# Reshaping a nanobody against an APCDD1 domain-containing protein

The target is an APCDD1 domain-containing protein, possibly a single domain of it: MSLRLPMNLLFACIALPAHADTTVTAIQGTWVTTILESPTPGGGPPAYVRQTTSFDKEQQTLTVEAFSDPSGTQPLFRYDSFGPFTDIGPWEAVPRARALDLENDSSVVTIFVDAPDLWRAISLANCDLTVGVGIDITDCVNGPPFAVTDCIDMDIVLVDLEGTRLRYGGGENVNRCITRPTEVSETAFFKVE

The starting binder is a 122-residue nanobody: QVQLVESGGGSAQPGGSLRLSCAVSGSISNLIYVGWFRQAPGKQRELVARIYANIDATNYADSVKGRFTISRDNGWNTVYLQSNSLKPEDSAVYYCNVLRWKWREILARNYWGQGTQVTVSS

Modelled complex:
Amino acid sequence: MSLRLPMNLLFACIALPAHADTTVTAIQGTWVTTILESPTPGGGPPAYVRQTTSFDKEQQTLTVEAFSDPSGTQPLFRYDSFGPFTDIGPWEAVPRARALDLENDSSVVTIFVDAPDLWRAISLANCDLTVGVGIDITDCVNGPPFAVTDCIDMDIVLVDLEGTRLRYGGGENVNRCITRPTEVSETAFFKVE
Amino acid sequence: QVQLVESGGGSAQPGGSLRLSCAVSGSISNLIYVGWFRQAPGKQRELVARIYANIDATNYADSVKGRFTISRDNGWNTVYLQSNSLKPEDSAVYYCNVLRWKWREILARNYWGQGTQVTVSS
């Protein structure tokens, strides 16, 4: 004799489990941060950054928009990456989180201002950057913050119980080619309607 | 998590020297720079010196150039500030600082020590 949920309970209940694990279905769609202030490497005025990530089936994208103003109207540069992801499954080190392996088939930077010192400080000095022209940086970037090593990016994702906030891995486990994060980032992405 | 512990502060006579040390523990990957800032009573925190990790460049505040020297060990586990020809105007709390890139973000985060007092008698 098997236990079955009654049909009318499926129509009467719009409840998520209180402790439901993050699923591949839950991460699908587009997620965006607020504009966040970041110190710049040169110690000058801060940058203001908005990030957008998307999951569509087994593909993922990341867009990073950097601005010189807190209202996000004066762009400095934009980073766009995309590629496949592999669902690894639940991650024991972080409750409810899901481990993903991410790959980038493309990593493109577009600059909007002529700021050679800034491009050098974010490891783009060897890239032939032209204002307004997207350049794949995979073969010319040489250092952080762009992790364009020839490796799989071992990360995690956590979606809140309401399905409205997504967080990636964070913390001090920083070489994601070797080590998966054991905590989530304080930065939240919010679901886009 | 990065932890920073300063030592070597204290009192000095004008024209004297102090060597400040900062022990850096925890993960140091994605490092942008390590450095020293200072804050005197009633003033804003200001840069003293910093060393960049990936471009091997060094910056000094104009007020300390030629008198202060920042250095580090090969592993970035210790950062030093050799402070020579001290003046009363150098009296402040000196803070060790690390700037790093955050995970999966083109965002940076500062880490600060608790500070060490330097007092140069007038």

Numbering is sequential along each chain and follows no antibody scheme. All structures here, and all gains, losses and ties, are computed estimates rather than measurements.

The target site includes a hydrophobic pocket (Val64, Tyr79, Pro145, Phe146), a loop from Pro39 to Gly43, another from Gly170 to Arg176, and a helix bearing Arg120. The nanobody engages it mainly through its third binding loop, CDR3. Each round makes swaps in the parent sequence, the best design so far.

## CDR3 and its surroundings

Round 1 swaps binder Tyr111 to Phe, removing the hydroxyl from a residue that hydrogen-bonds to target Glu172. What the swap produces is essentially unaltered predicted binding, and the parent sequence stays. Phe111 finds no lasting contact, which suggests that the hydrogen bond contributes little.

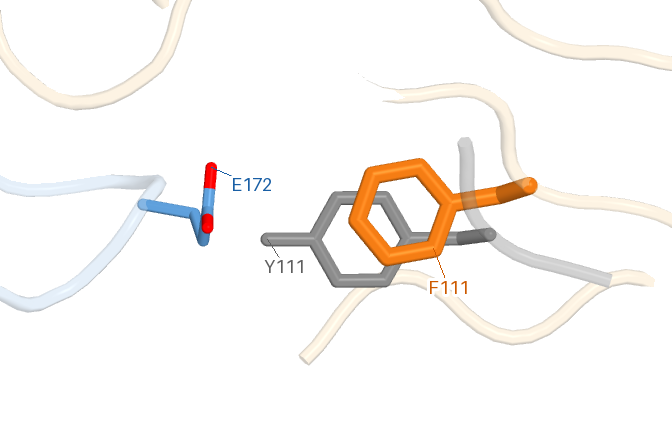
Tyr111 to Phe beside target Glu172, with the old side chain gray, the new one orange and the target blue. These views use one predicted model apiece and draw its polar contacts as dashes; a bond that most other predictions lack is treated as absent in the text.

Round 2 combines Arg100 to Phe, Arg104 to Ser and Tyr111 to Lys. Arg100 and Tyr111 both engage target Glu172, while Arg104 forms a salt bridge with target Asp153 and touches target Gln60 and Tyr168. According to the prediction, these swaps make the binder worse at holding the target. Phe100 rests against target Glu172, Lys111 takes over that salt bridge, and Ser104 bonds to the backbone of target Gly169. Removing arginines from an acidic surface is a plausible cost, though no swap is isolated.

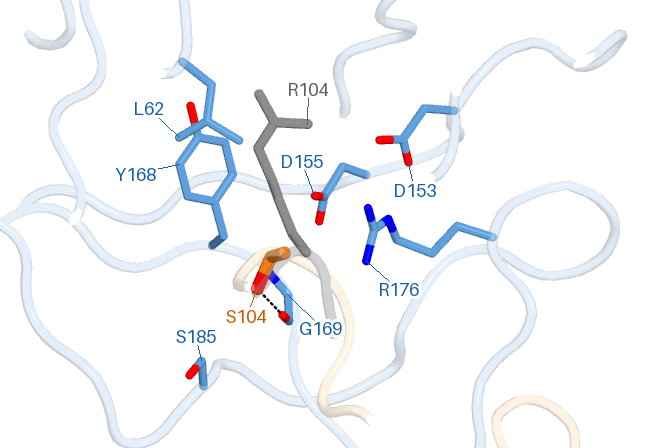
Arg104 to Ser among target Asp153, Asp155, Tyr168, Gly169 and Arg176.

Round 3 changes Asn110 to Trp, at a position that only grazes target Pro39. Predicted binding after the swap is weaker. Trp110 does lie against the proline, but binder Gln1 and Glu105 lose contacts, so the bulky ring may unsettle the fit elsewhere.

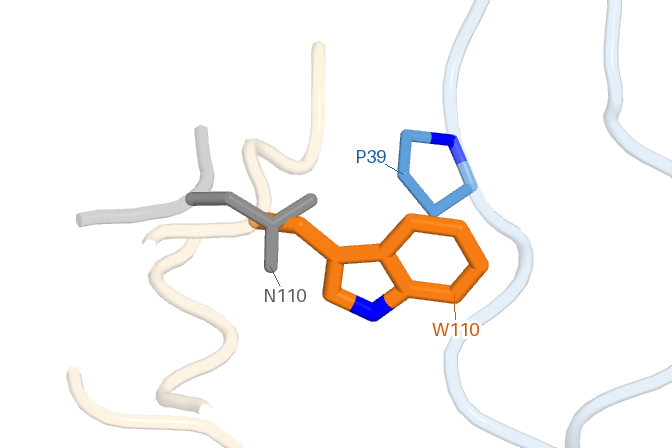
Asn110 to Trp beside target Pro39.

Round 4 swaps Ile106 to Phe. The isoleucine occupies the hydrophobic pocket and also touches target Phe77. Versus the parent sequence, this variant is predicted to be the stronger binder, and it becomes the new parent. Phe106 keeps target Val64, Tyr79, Pro145 and Phe146 as neighbours, but not Phe77. Since it gains no partners, the likely explanation is that a larger, flat ring fills this partly aromatic pocket better.

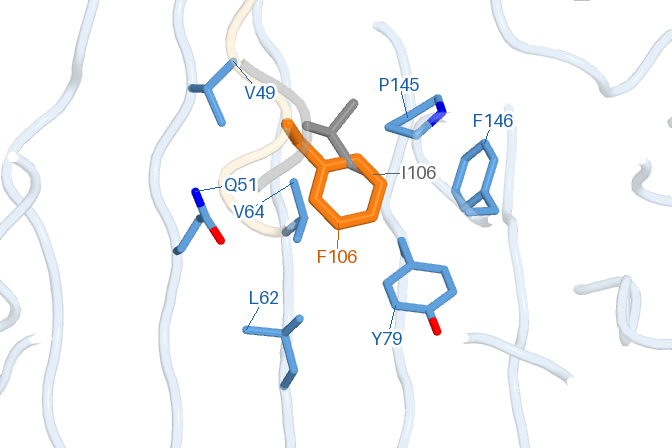
Ile106 to Phe among target Val64, Tyr79, Pro145 and Phe146.

## The target's Pro41 loop and nearby surfaces

Round 5 changes Tyr33 to Arg in CDR1, where the tyrosine just brushes target Pro41. The swap produces weaker predicted binding. Arg33 hydrogen-bonds to that proline's backbone while binder Tyr52 stops doing so, perhaps trading one bond for another at the cost of partly burying a charge.

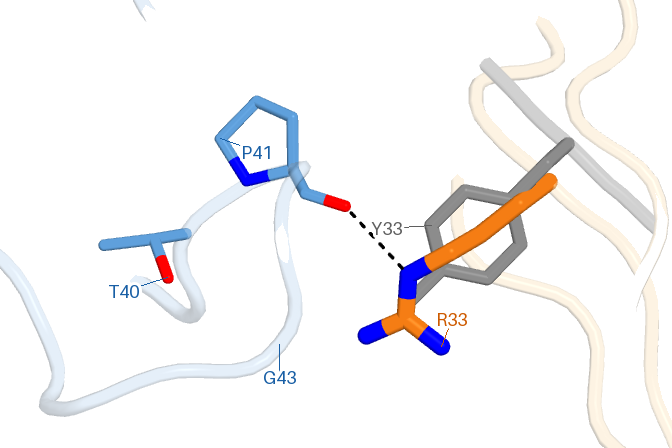
Tyr33 to Arg near target Thr40, Pro41 and Gly43.

Round 6 combines Tyr33 to Arg with Ile55 to Asp and Trp103 to Tyr. In the parent, Tyr33 skims target Pro41, Ile55 leans on target Arg120, and Trp103 meets target Ala147 and Arg176. According to the prediction, the trio makes the binder better at holding the target, and all three carry forward.

Arg33 bonds to the backbone of target Thr40 and Pro41, Asp55 forms a salt bridge with target Arg120, and Tyr103 fits against target Gly169, Gly170, Arg176 and Pro181. Because Arg33 alone is unfavourable, the gain presumably depends on the new charge pair, the smaller ring, or the combination.

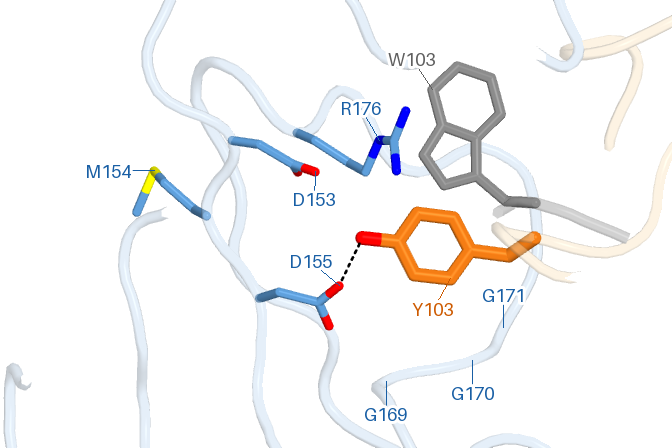
Trp103 to Tyr near target Gly169, Gly170 and Arg176.

Round 7 swaps Leu107 to Phe. The leucine nestles against target Leu36 and Val49. Computed binding afterwards is much weaker. Phe107 leaves both for target Ser38, and binder Tyr103 loses much of its packing. The ring probably cannot fit where the branched chain sits, and so disturbs CDR3.

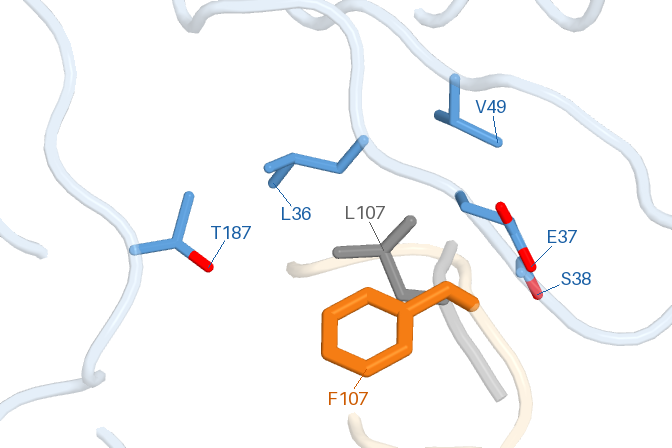
Leu107 to Phe among target Leu36, Ser38 and Val49.

## The target's Glu172 loop

Round 8 changes Tyr111 to Asp, replacing a hydrogen-bond partner of target Glu172 with an acid. Versus the parent sequence, the variant is expected to bind about equally well, and the swap is not kept. Like Phe111, Asp111 makes no persistent contact, again suggesting a tolerant position.

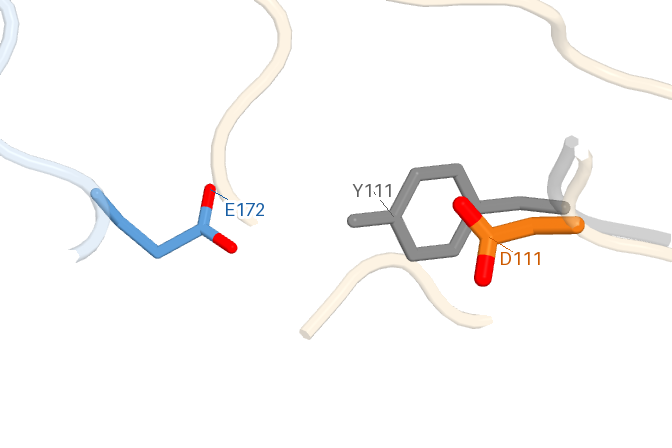
Tyr111 to Asp beside target Glu172.

Round 9 pairs Ser29 to Asn with Asn110 to Gln. Ser29 hydrogen-bonds to target Asn173, and Asn110 hardly reaches target Pro39. What the pair produces is tighter modelled binding, giving a new parent sequence.

Asn29 now lies against target Val174, and Gln110 against target Pro39. Farther away, binder Ile32 moves from target Pro41 to Ala121, framework Phe37 meets target Gly43, and binder Arg50 forms a salt bridge with target Asp117. The benefit may come from this wider reseating, which cannot be assigned to either swap alone.

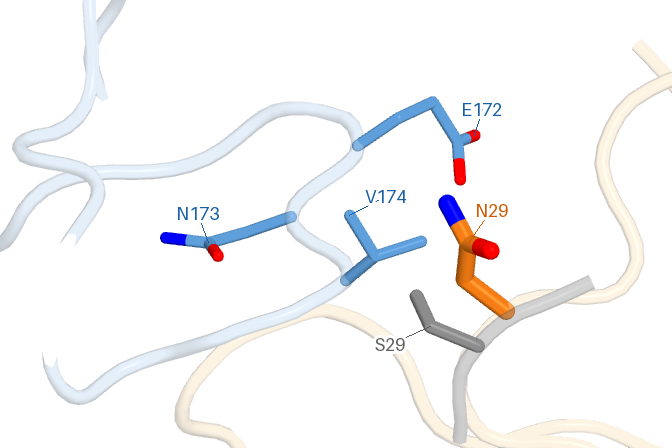
Ser29 to Asn near target Glu172, Asn173 and Val174.

Round 10 makes Ser27 to His and Tyr103 to Leu. Ser27 hydrogen-bonds to target Glu172, while Tyr103 rests on target Gly170, Asn173 and Arg176. According to the prediction, the binder becomes far worse at holding the target. His27 bonds through its backbone to target Asn173, which Leu103 no longer touches. Losing either the serine's bond or the broad aromatic face could be responsible.

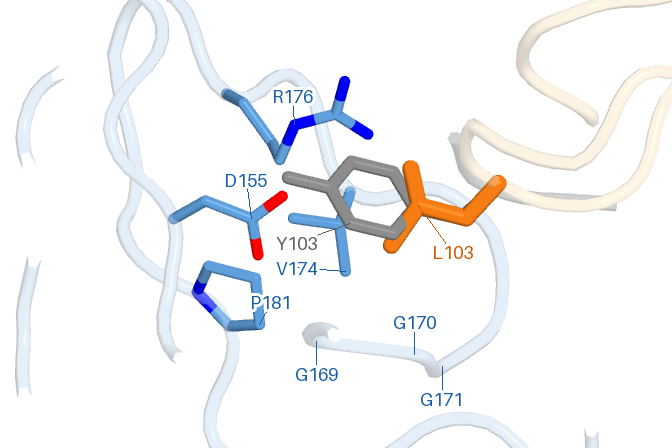
Tyr103 to Leu near target Gly170, Val174 and Arg176.

## The target's Arg120 helix and the surrounding loops

Round 11 combines Asn29 to Ser, Arg33 to Tyr and Asn54 to His. Asn29 touches target Val174, Arg33 bonds to target Pro41, and Asn54 skims target Arg120, Ser123 and Asn142. Predicted binding after these swaps is much weaker. His54 gains hydrogen bonds to target Asn142, but Ser29 loses the valine contact, Tyr33 offers only packing, and binder Lys102 loses its salt bridge to target Glu186. These losses seem to outweigh the new bonds.

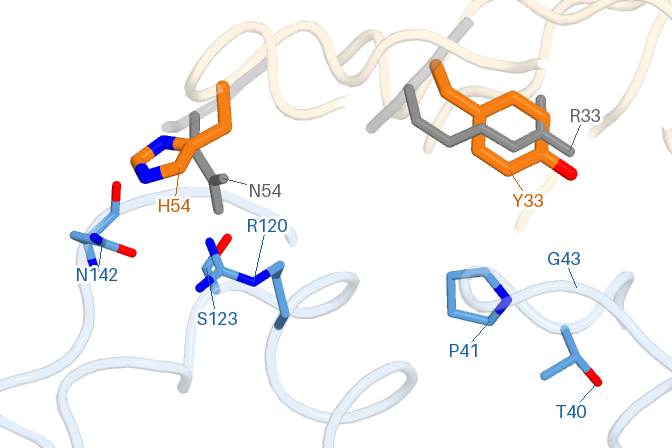
Asn54 to His and Arg33 to Tyr, with target Pro41, Arg120 and Asn142.

Round 12 makes Tyr52 to Phe and Gln110 to Tyr. Tyr52 spans target Pro41, Arg120 and Ala121, and Gln110 touches target Pro39. Versus the parent sequence, this variant is predicted to be by far the weaker binder. Tyr110 retains its contact, but Phe52 loses target Pro41, as does the hydrogen bond from binder Arg33. The missing hydroxyl may matter, and a ring at 110 may be awkward, as in round 3.

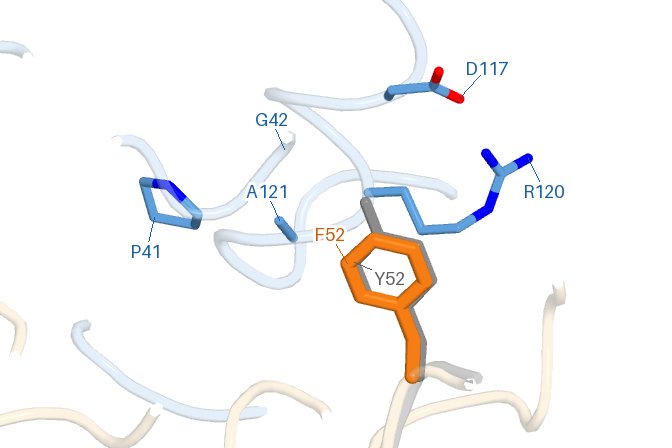
Tyr52 to Phe among target Pro41, Asp117, Arg120 and Ala121.

Round 13 pairs Ser27 to His with Gln110 to Glu, altering residues that contact target Glu172 and Pro39, respectively. The pair produces weaker computed binding. His27 touches the glutamate without a hydrogen bond, and Glu110 scarcely reaches the proline. The contacts that binder Ile32, Phe37 and Arg50 gain in round 9 disappear, suggesting that the reseating is undone.

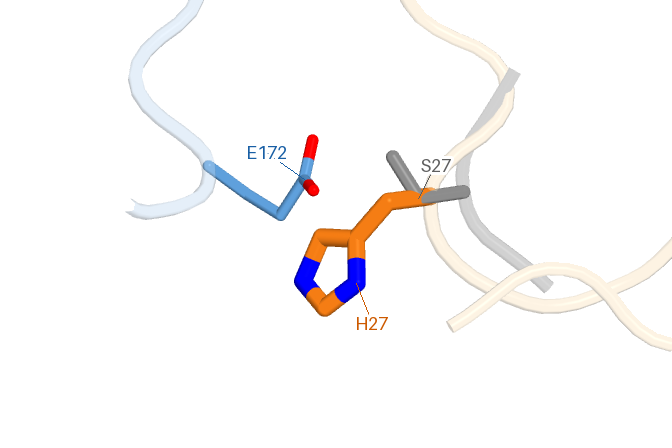
Ser27 to His beside target Glu172.

Round 14 combines Tyr52 to Asp, Asp55 to Ser and Lys102 to Ser. Tyr52 sits between target Pro41 and the helix, while Asp55 and Lys102 form salt bridges with target Arg120 and Glu186, respectively. According to the prediction, the binder is far worse at holding the target. None of the replacements keeps a stable contact, so lost packing and lost charge pairs may share the blame.

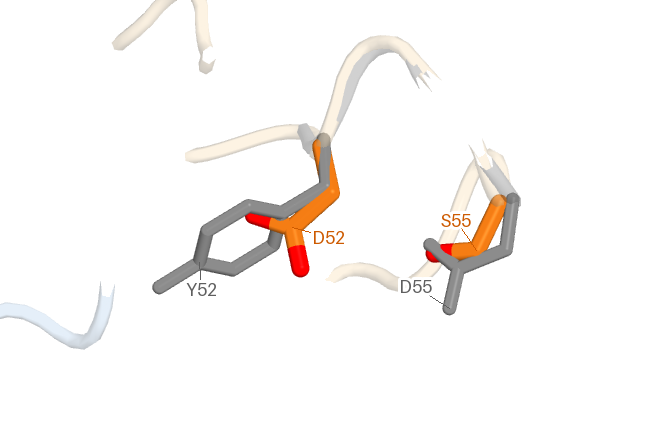
Tyr52 to Asp and Asp55 to Ser, with the old binder laid onto the new pose and no target residue near enough to draw.

Round 15 makes Arg33 to Tyr and Tyr52 to Phe, changing two residues that meet target Pro41. Modelled binding afterwards is weaker. Tyr33 touches the proline without bonding to its backbone, and Phe52 keeps only target Arg120 and Ala121. A looser hold on the loop is the likely cause.

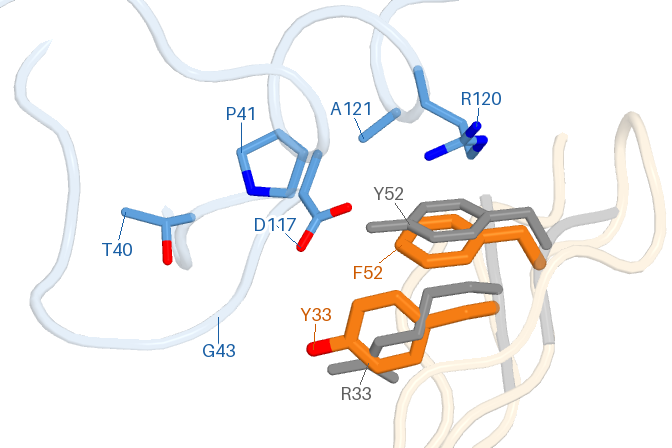
Tyr52 to Phe and Arg33 to Tyr, with target Pro41, Arg120 and Ala121.

## The whole interface

The best design is that of round 9, predicted to bind far better than the start: QVQLVESGGGSAQPGGSLRLSCAVSGSINNLIRVGWFRQAPGKQRELVARIYANDDATNYADSVKGRFTISRDNGWNTVYLQSNSLKPEDSAVYYCNVLRWKYREFLARQYWGQGTQVTVSS

It carries Ser29 to Asn, Tyr33 to Arg, Ile55 to Asp, Trp103 to Tyr, Ile106 to Phe and Asn110 to Gln. Confidence in its modelled interface is moderate.

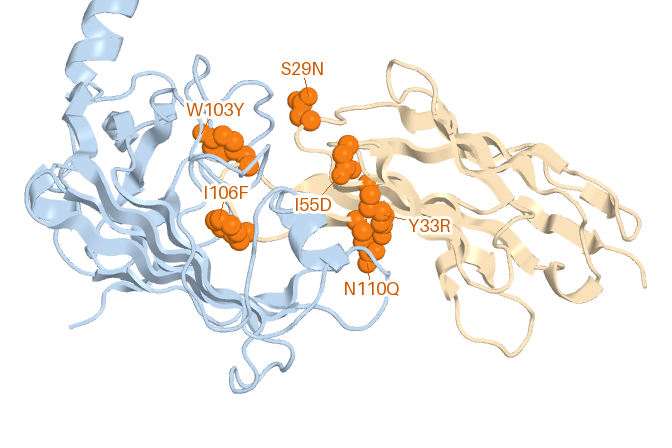
The final complex, with the target pale blue, the binder pale orange and the changed side chains as orange spheres.

The predictions favour a hydrophobic anchor of the proper shape, with Phe106 in the pocket and Leu107 against target Leu36 and Val49. Single swaps support both choices.

Evidence for the surrounding positions comes mostly from combined swaps. It favours charge pairs, with binder Arg100, Lys102 and Arg104 facing target acids and binder Asp55 facing target Arg120. It also favours tyrosines at binder positions 52 and 103, and neutral polar residues at 27 (Ser), 29 (Asn) and 110 (Gln). Arg33 is favoured only in company with other swaps, and position 111 tolerates Phe or Asp.

The predictions argue against bulky rings at binder positions 107 and 110, and against combinations that strip away salt bridges or loosen the hold on target Pro41.